Mutations in a minibinder designed against Immunity protein 41

The target was Immunity protein 41 from Eubacteriales, or possibly one domain of it: MDRDEALYLLSFHSGRNPDIENPKWGQGFLASLRKYSRIDNENSFIEVMECLKVIKEDFNKNEVSRDLIADLYGIFYYTNLWIGKGGILENRLTEEERKKIDIRMKIYSYVLASLLDYSEEGWQEAIGEYEYYLLGYTNYD

The starting minibinder had the sequence: DIEEKIKRVLRFLRRRGVTPDNFRDDLREVIEVILEIYEEDDDDIDEDELREILTEYATLFIEKLFDDPEEQAEALRILEEVLGEKFDELRR

Predicted structure:
Amino acid sequence: MDRDEALYLLSFHSGRNPDIENPKWGQGFLASLRKYSRIDNENSFIEVMECLKVIKEDFNKNEVSRDLIADLYGIFYYTNLWIGKGGILENRLTEEERKKIDIRMKIYSYVLASLLDYSEEGWQEAIGEYEYYLLGYTNYD
Amino acid sequence: DIEEKIKRVLRFLRRRGVTPDNFRDDLREVIEVILEIYEEDDDDIDEDELREILTEYATLFIEKLFDDPEEQAEALRILEEVLGEKFDELRR
């Protein structure tokens, strides 16, 4: 996956890409939160995290676009808006589904915070949480 | 370009979040915005062509957003009702 592909995929994960004719439009991280979707949210989460690894260099070069920030913020913001109190998914998720999404969002936001802080030590710690998650563990249990 | 504006408005609707329960009122609002843009612009397309384009994209929106057959069928029924309502209003 190269940089342009990662940016392209993030635009669908965030729901910001307007290209409704593209097969990816109804897919991605936000789409996978909806109960009537057959998209696996964990697979979407993994793809988002791999995209963050690719675009890390944009943050190192201070070449972060408004569109990239809008995509990254939107994933976190709309996830919590939809699943939270008063959101459209408040009563459409089981407690188990909600816990899994919450864990993924904690890891995501930690990695994103480390990118924004421009901290290599922070990055290594945050990405380590993600790698630990892939092995079937979490510090958030 | 009216097609691009329709796509941008549907993107907004998607991100706001839709279920069949909220779809009717949200769709009315979206179509009103599109019709206002259409009336203000010097477009070469007529009202029948606009309705066809809007129906095509709104149908695609429903097919991609609602996987539950019952929810999809309800959303399509709402689409037909709202389109009829709004285009009848336009002719007045």

All structures and changes in binding described here came from computation, not experiment.

The first mutant combined R14N and D43E. Binder R14 had packed against target W25, close to the like charge of target R34, while D43 had no steady contact. The pair was predicted to boost binding greatly and became the running best. N14 still met W25 and now hydrogen-bonded to R34, and binder P20 gained contact with target Y36. Since E43 also made no lasting contact, the likely explanation was that a repulsion at position 14 had given way to a polar bond.

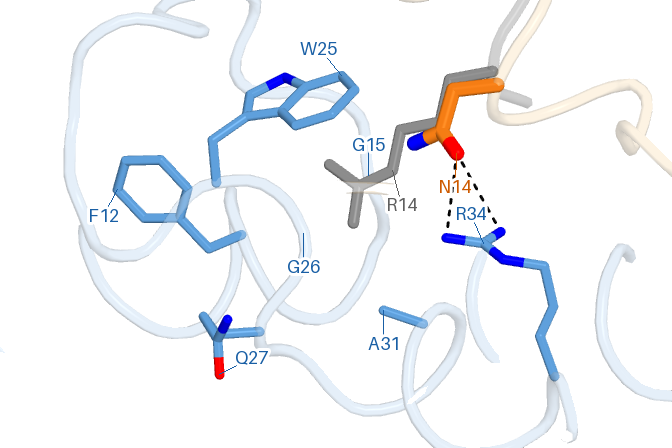
R14N beside target W25 and R34, with the old side chain in gray, the new one in orange and target residues in blue. Throughout, dashed lines are the polar contacts of just the one model drawn; the description keeps to bonds found in a majority of the models.

On this background, K7Q and N14M replaced a lysine resting on target P18 and the asparagine bonded to target R34. The mutant was predicted to destabilize the complex and was set aside. Q7 added packing and a hydrogen bond to the backbone of target I20, and M14 lay against target G15, W25 and W82. Methionine could not keep the bond to R34, however, and binder D67 lost hold of target R38. These losses may have outweighed the added packing.

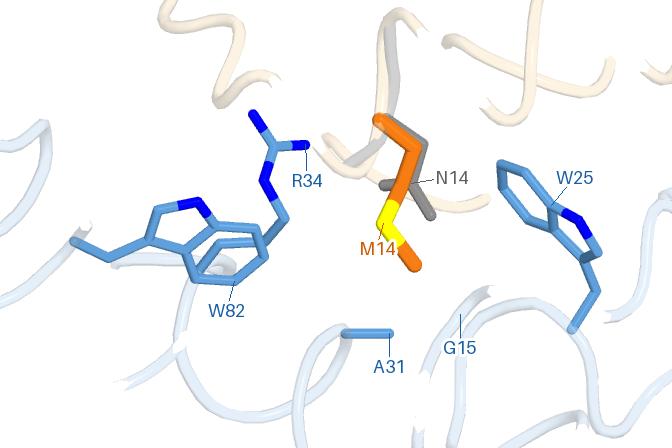
N14M with target G15, W25, R34 and W82.

Another mutant carried P20E, Y57R, L65A and E71A. Binder Y57 had packed on target I20 and E21 and hydrogen-bonded to the latter. P20 had rested on target Y36, which L65 and E71 only grazed, and L65 also brushed target R34. Together the mutations were predicted to diminish binding sharply. No reliable arrangement of the complex emerged, so losing the tyrosine ring was only one possible cause.

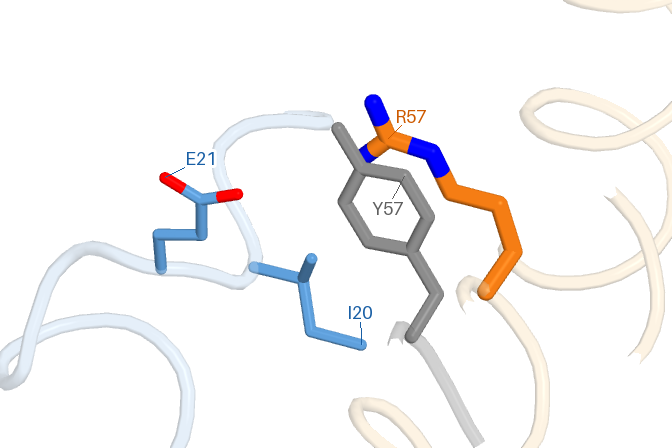
Y57R with target I20 and E21.

K7Q was then combined with E81R and K86F. Binder K7 had touched target P18, whereas the other two, in helix 4, had no lasting target contacts. A large destabilization of the complex was predicted. The binder could not be placed with confidence, and the old contacts offered little explanation.

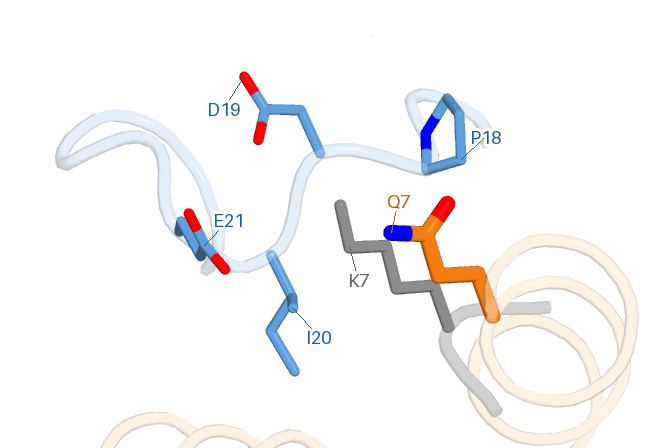
K7Q beside target residues P18 to E21.

N14I, P20Y and L65Y altered the binder residue bonded to target R34, the proline on target Y36, and the leucine that skimmed both. This set was predicted to diminish binding severely, and it gave no dependable binding mode. Isoleucine could not supply the asparagine's hydrogen bond, and two tyrosines may have crowded the site, but these effects could not be separated.

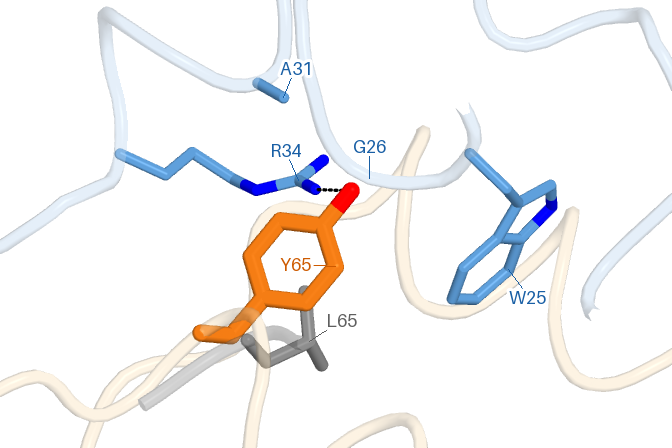
L65Y with target W25, G26, A31 and R34.

K64I was paired with F66Y. Binder K64 had lain on target W25 while hydrogen-bonding to the backbone of target I20 and N22, and F66 had just reached target Y36. The prediction was a much less stable complex. I64 packed on target W25 and G26, and Y66 on Y36, but both backbone bonds vanished, as did the contacts between binder D67 and target R38. Lysine probably suited this site because it offered both a hydrocarbon stem for the tryptophan and an amino group for the backbone carbonyls.

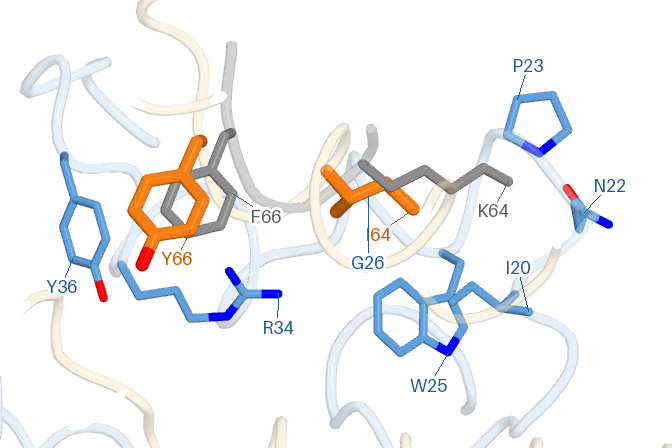
K64I and F66Y with target I20, N22, W25 and Y36.

The next mutations were L65Q and D67G. Binder L65 had lightly touched target R34 and Y36, while D67 had packed on target S37 and R38 and bonded to the backbone of Y36 and R38. They were predicted to diminish binding. Of the position 67 contacts, glycine kept only the backbone bond to Y36. Q65 hydrogen-bonded to R34, but binder N14 no longer did, and binder L60 and F61 left target I20 as K7 and L10 met it. The glutamine may simply have displaced an existing partner of R34.

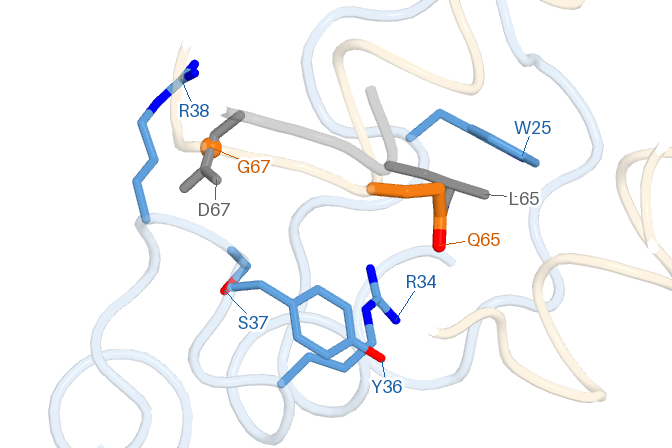
D67G and L65Q with target R34, Y36, S37 and R38.

R8Y, D42P and E56K were introduced together. Binder R8 and D42 had no steady partners on the target, and E56 sat near the like charge of target E21. This mutant was predicted to stabilize the complex, and it became the running best. K56 formed a salt bridge with E21, Y8 packed on target P18, and P42 made no lasting contact. Binder L65 settled against target R34, although D67 released target R38. Both the charge reversal and the new ring contact plausibly helped.

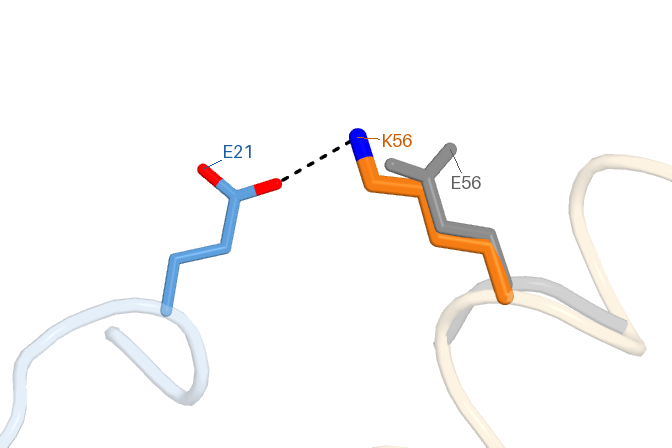
E56K with target E21.

With those mutations retained, R11W and D21E were added. Binder R11 had packed on target R16 and P18 and bonded to the R16 backbone, despite their shared charge. Binder D21 had formed a salt bridge with target R92. Binding was predicted to diminish greatly. The salt bridge survived, and W11 kept the packing while bonding to the backbone of target G15 and R16. Elsewhere, new salt bridges appeared, but binder Y8, R15 and F61 lost contacts with target P18, W82 and I20, respectively. The bulky ring may have disturbed the surrounding fit.

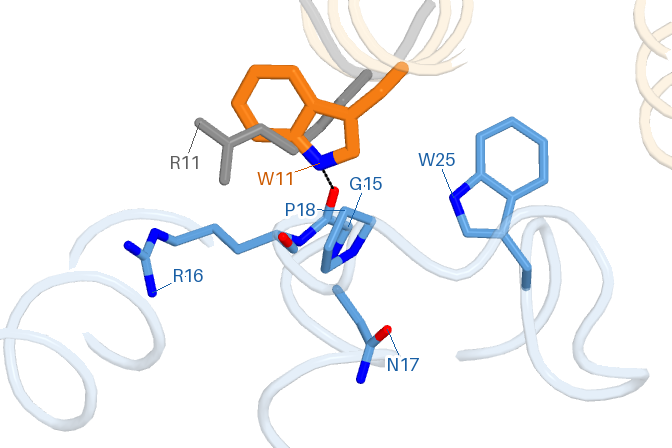
R11W beside target G15, R16 and P18.

A further mutant contained E4K, K7Q, V33R and L65V. Binder K7 had rested on target P18 and L65 on target R34, while E4 and V33 had no persistent target contacts. The combination was predicted to boost binding and was carried forward as the running best. Q7 kept P18, packed on target I20 and bonded to its backbone. V65 touched target W25 and R34, with a backbone hydrogen bond to the latter, and binder D67 gained a salt bridge with target R38. Two contacts with target Y36 were lost, and K4 and R33 made no steady ones. The fit at positions 7 and 65 probably mattered, although K7Q had also appeared in two less favorable mutants.

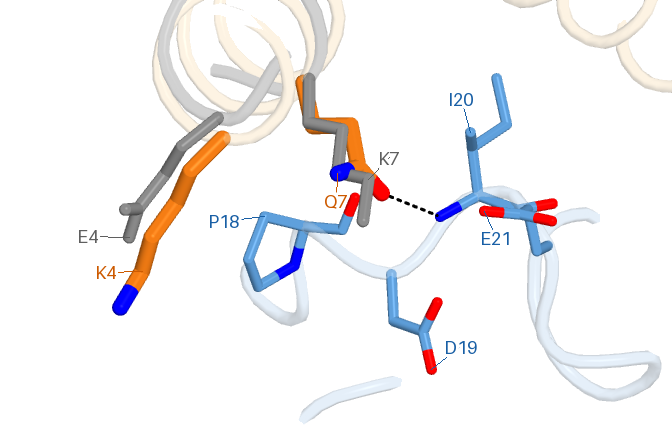
K7Q and E4K near target P18, D19, I20 and E21.

N14M was next applied with I37A and E81R. Of the three binder residues, only N14 had steadily engaged the target, at W25 and R34. The mutant was predicted to destabilize the complex. M14 again packed on target G15, W25 and W82 without bonding to R34, and binder Q7 lost its contacts with target I20. Extra nonpolar surface seemed a poor exchange for these interactions.

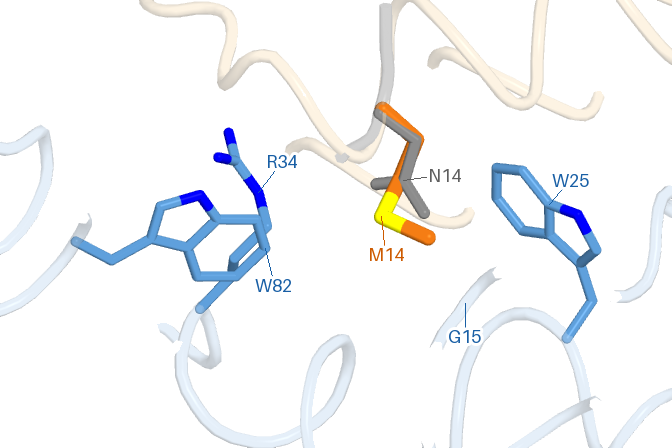
N14M among target G15, W25, R34 and W82.

N14M was also paired with L35I, replacing the same partner of target W25 and R34 and a leucine without steady target contact. This too was predicted to diminish binding. M14 touched target G15 and W25, and no contacts changed elsewhere. That pointed more directly to the missing R34 hydrogen bond, though an effect of I35 within the binder could not be excluded.

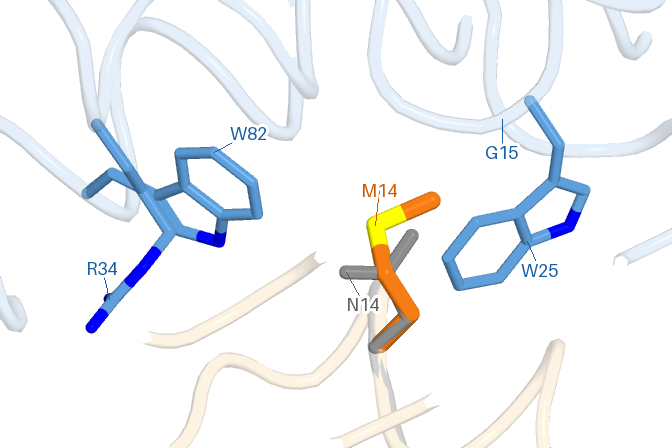
N14M shown with target G15, W25, R34 and W82.

R11W, N14W, T19Y and L60M formed another mutant. Binder R11 had contacted target R16 and P18, and N14 target W25 and R34, while T19 packed on target I88 and L60 on target I20. A steep loss of complex stability was predicted. W14 spread across target G15, W25, L30, A31 and W82, Y19 added a hydrogen bond to target R92, and M60 extended to target E21. Yet the bonds from position 11 to the R16 backbone and from position 14 to R34 were gone, suggesting that broader packing did not compensate for them.

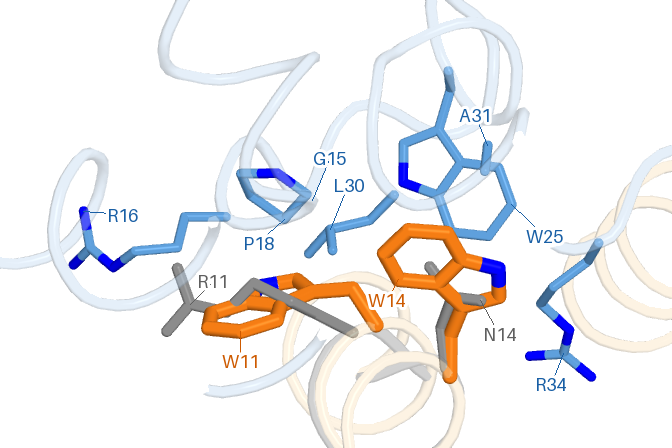
N14W and R11W with target R16, P18, W25 and R34.

N14M, Y57L and E71D changed three polar links: binder N14 to target R34, Y57 to target E21, and the E71 salt bridge to target R92. They were predicted to diminish binding substantially. All three links disappeared, as did the bond from binder Q7 to the target I20 backbone. L57 touched E21 but no longer I20, and D71 was perhaps too short to reach R92. The drop exceeded those of the earlier N14M mutants, hinting that Y57 or E71 also contributed.

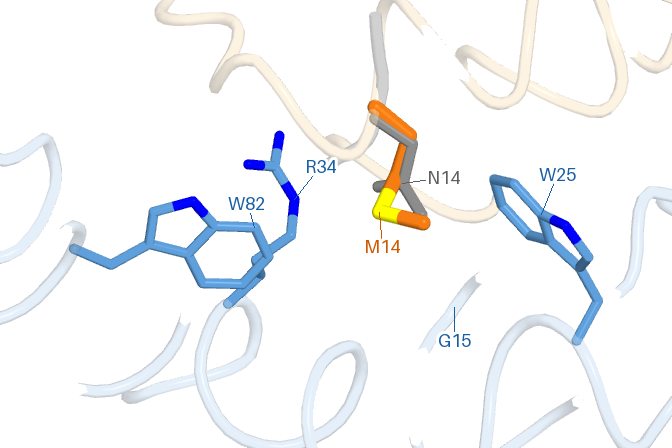
N14M near target G15, W25, R34 and W82.

The set R11K, G17S, V65P and E71Y altered binder residues that had bonded to target R16, grazed target W82 and I88, packed on target W25 and R34, and paired with target R92, respectively. It was predicted to destabilize the complex severely. With no trustworthy placement of the binder, the cause remained uncertain. Proline could have distorted helix 3, and tyrosine could not preserve the salt bridge.

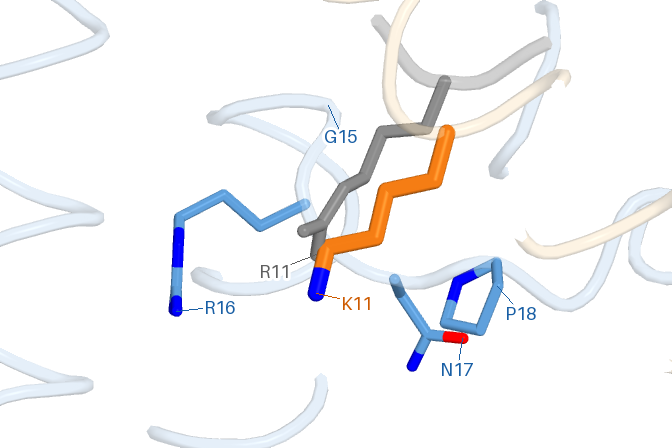
R11K with target G15, R16, N17 and P18.

L10E, K56L, Y57L and L60M all fell around target I20 and E21. Binder L10 had brushed I20, L60 had packed on it, K56 had paired with E21, and Y57 had engaged both. Predicted binding diminished drastically, and no convincing complex was obtained. Removing both polar partners of E21 while placing a charge near the nonpolar I20 was a plausible cause.

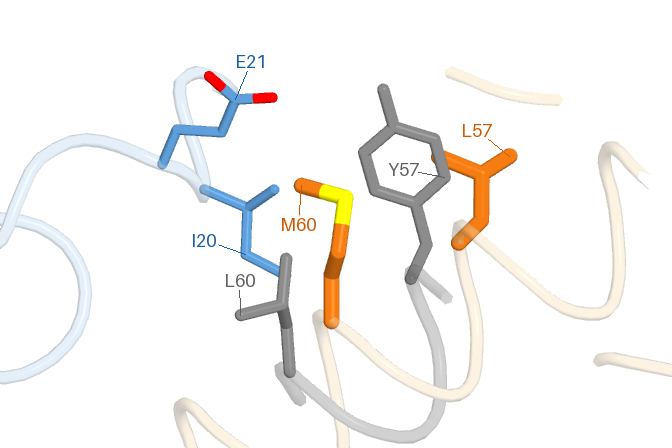
L60M and Y57L with target I20 and E21.

R11H, R15D, V18F and K56Y were tested together. Binder R11 had contacted target R16 and P18. Binder R15 had packed on target G15, R16 and Y78 and made hydrogen bonds involving target S14 and W82. V18 had skimmed target I88, and K56 had paired with target E21. The mutant was predicted to destabilize the complex greatly. D15 retained only a faint contact with W82, H11 moved its backbone bond from R16 to G15, and F18 engaged target Y36. Y56 hydrogen-bonded to E21, but the salt bridge and the bond from binder Y57 were lost. The long arginine at position 15 probably offered more through its contacts than it cost through repulsion from R16.

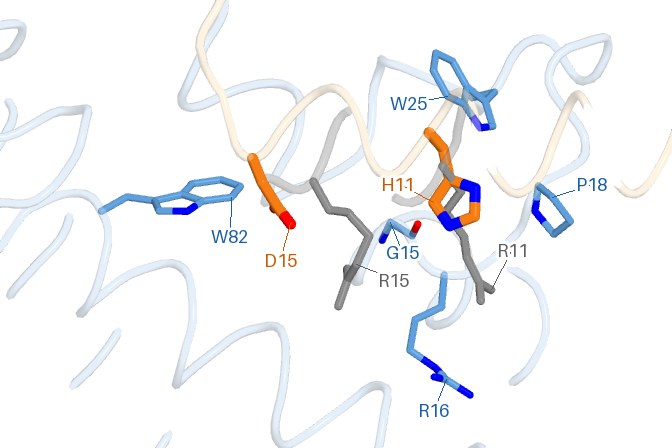
R15D and R11H with target G15, R16, P18 and W82, with the old binder laid onto the new pose.

The best design overall was the tenth mutant, which had accumulated E4K, K7Q, R8Y, R14N, V33R, D42P, D43E, E56K and L65V. It gave a confidently modelled interface and was predicted to bind far better than the starting design.

Its sequence was: DIEKKIQYVLRFLNRRGVTPDNFRDDLREVIERILEIYEEDPEDIDEDELREILTKYATLFIEKVFDDPEEQAEALRILEEVLGEKFDELRR

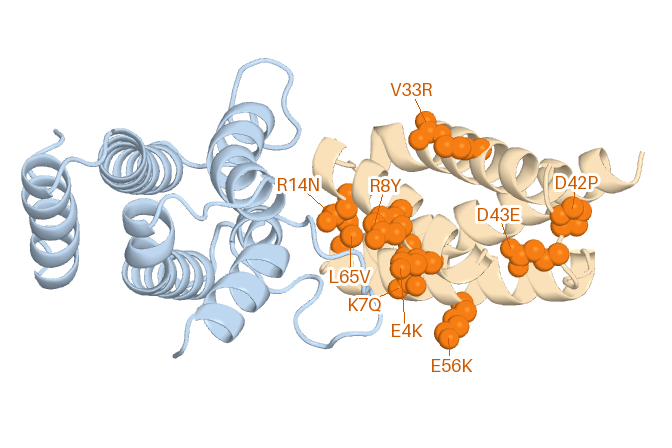
The whole final complex, with the target in pale blue, the binder in pale orange and side chains that differ from the start as orange spheres.

Because every mutant carried several mutations, preferences at single positions remained inferences. The predictions favored a binder that covered target P18, I20 and W25 while satisfying the polar groups around them. In binder helix 1, this meant glutamine at 7 for the I20 backbone, tyrosine at 8 over P18, arginines at 11 and 15 along target S14 to P18, and a small, neutral asparagine at 14 for target R34. In helix 3, it meant lysine at 56 and tyrosine at 57 for target E21, nonpolar L60 and F61 over I20, lysine at 64 for the I20 and N22 backbone, and a compact valine at 65 beside W25 and R34. Acidic binder residues at 67 and 71 met target R38 and R92. The predictions disfavored like charges facing R34 or E21, bulky or purely nonpolar replacements at 11 and 14, a shortened side chain at 15, and the exchange of established hydrogen bonds for additional packing.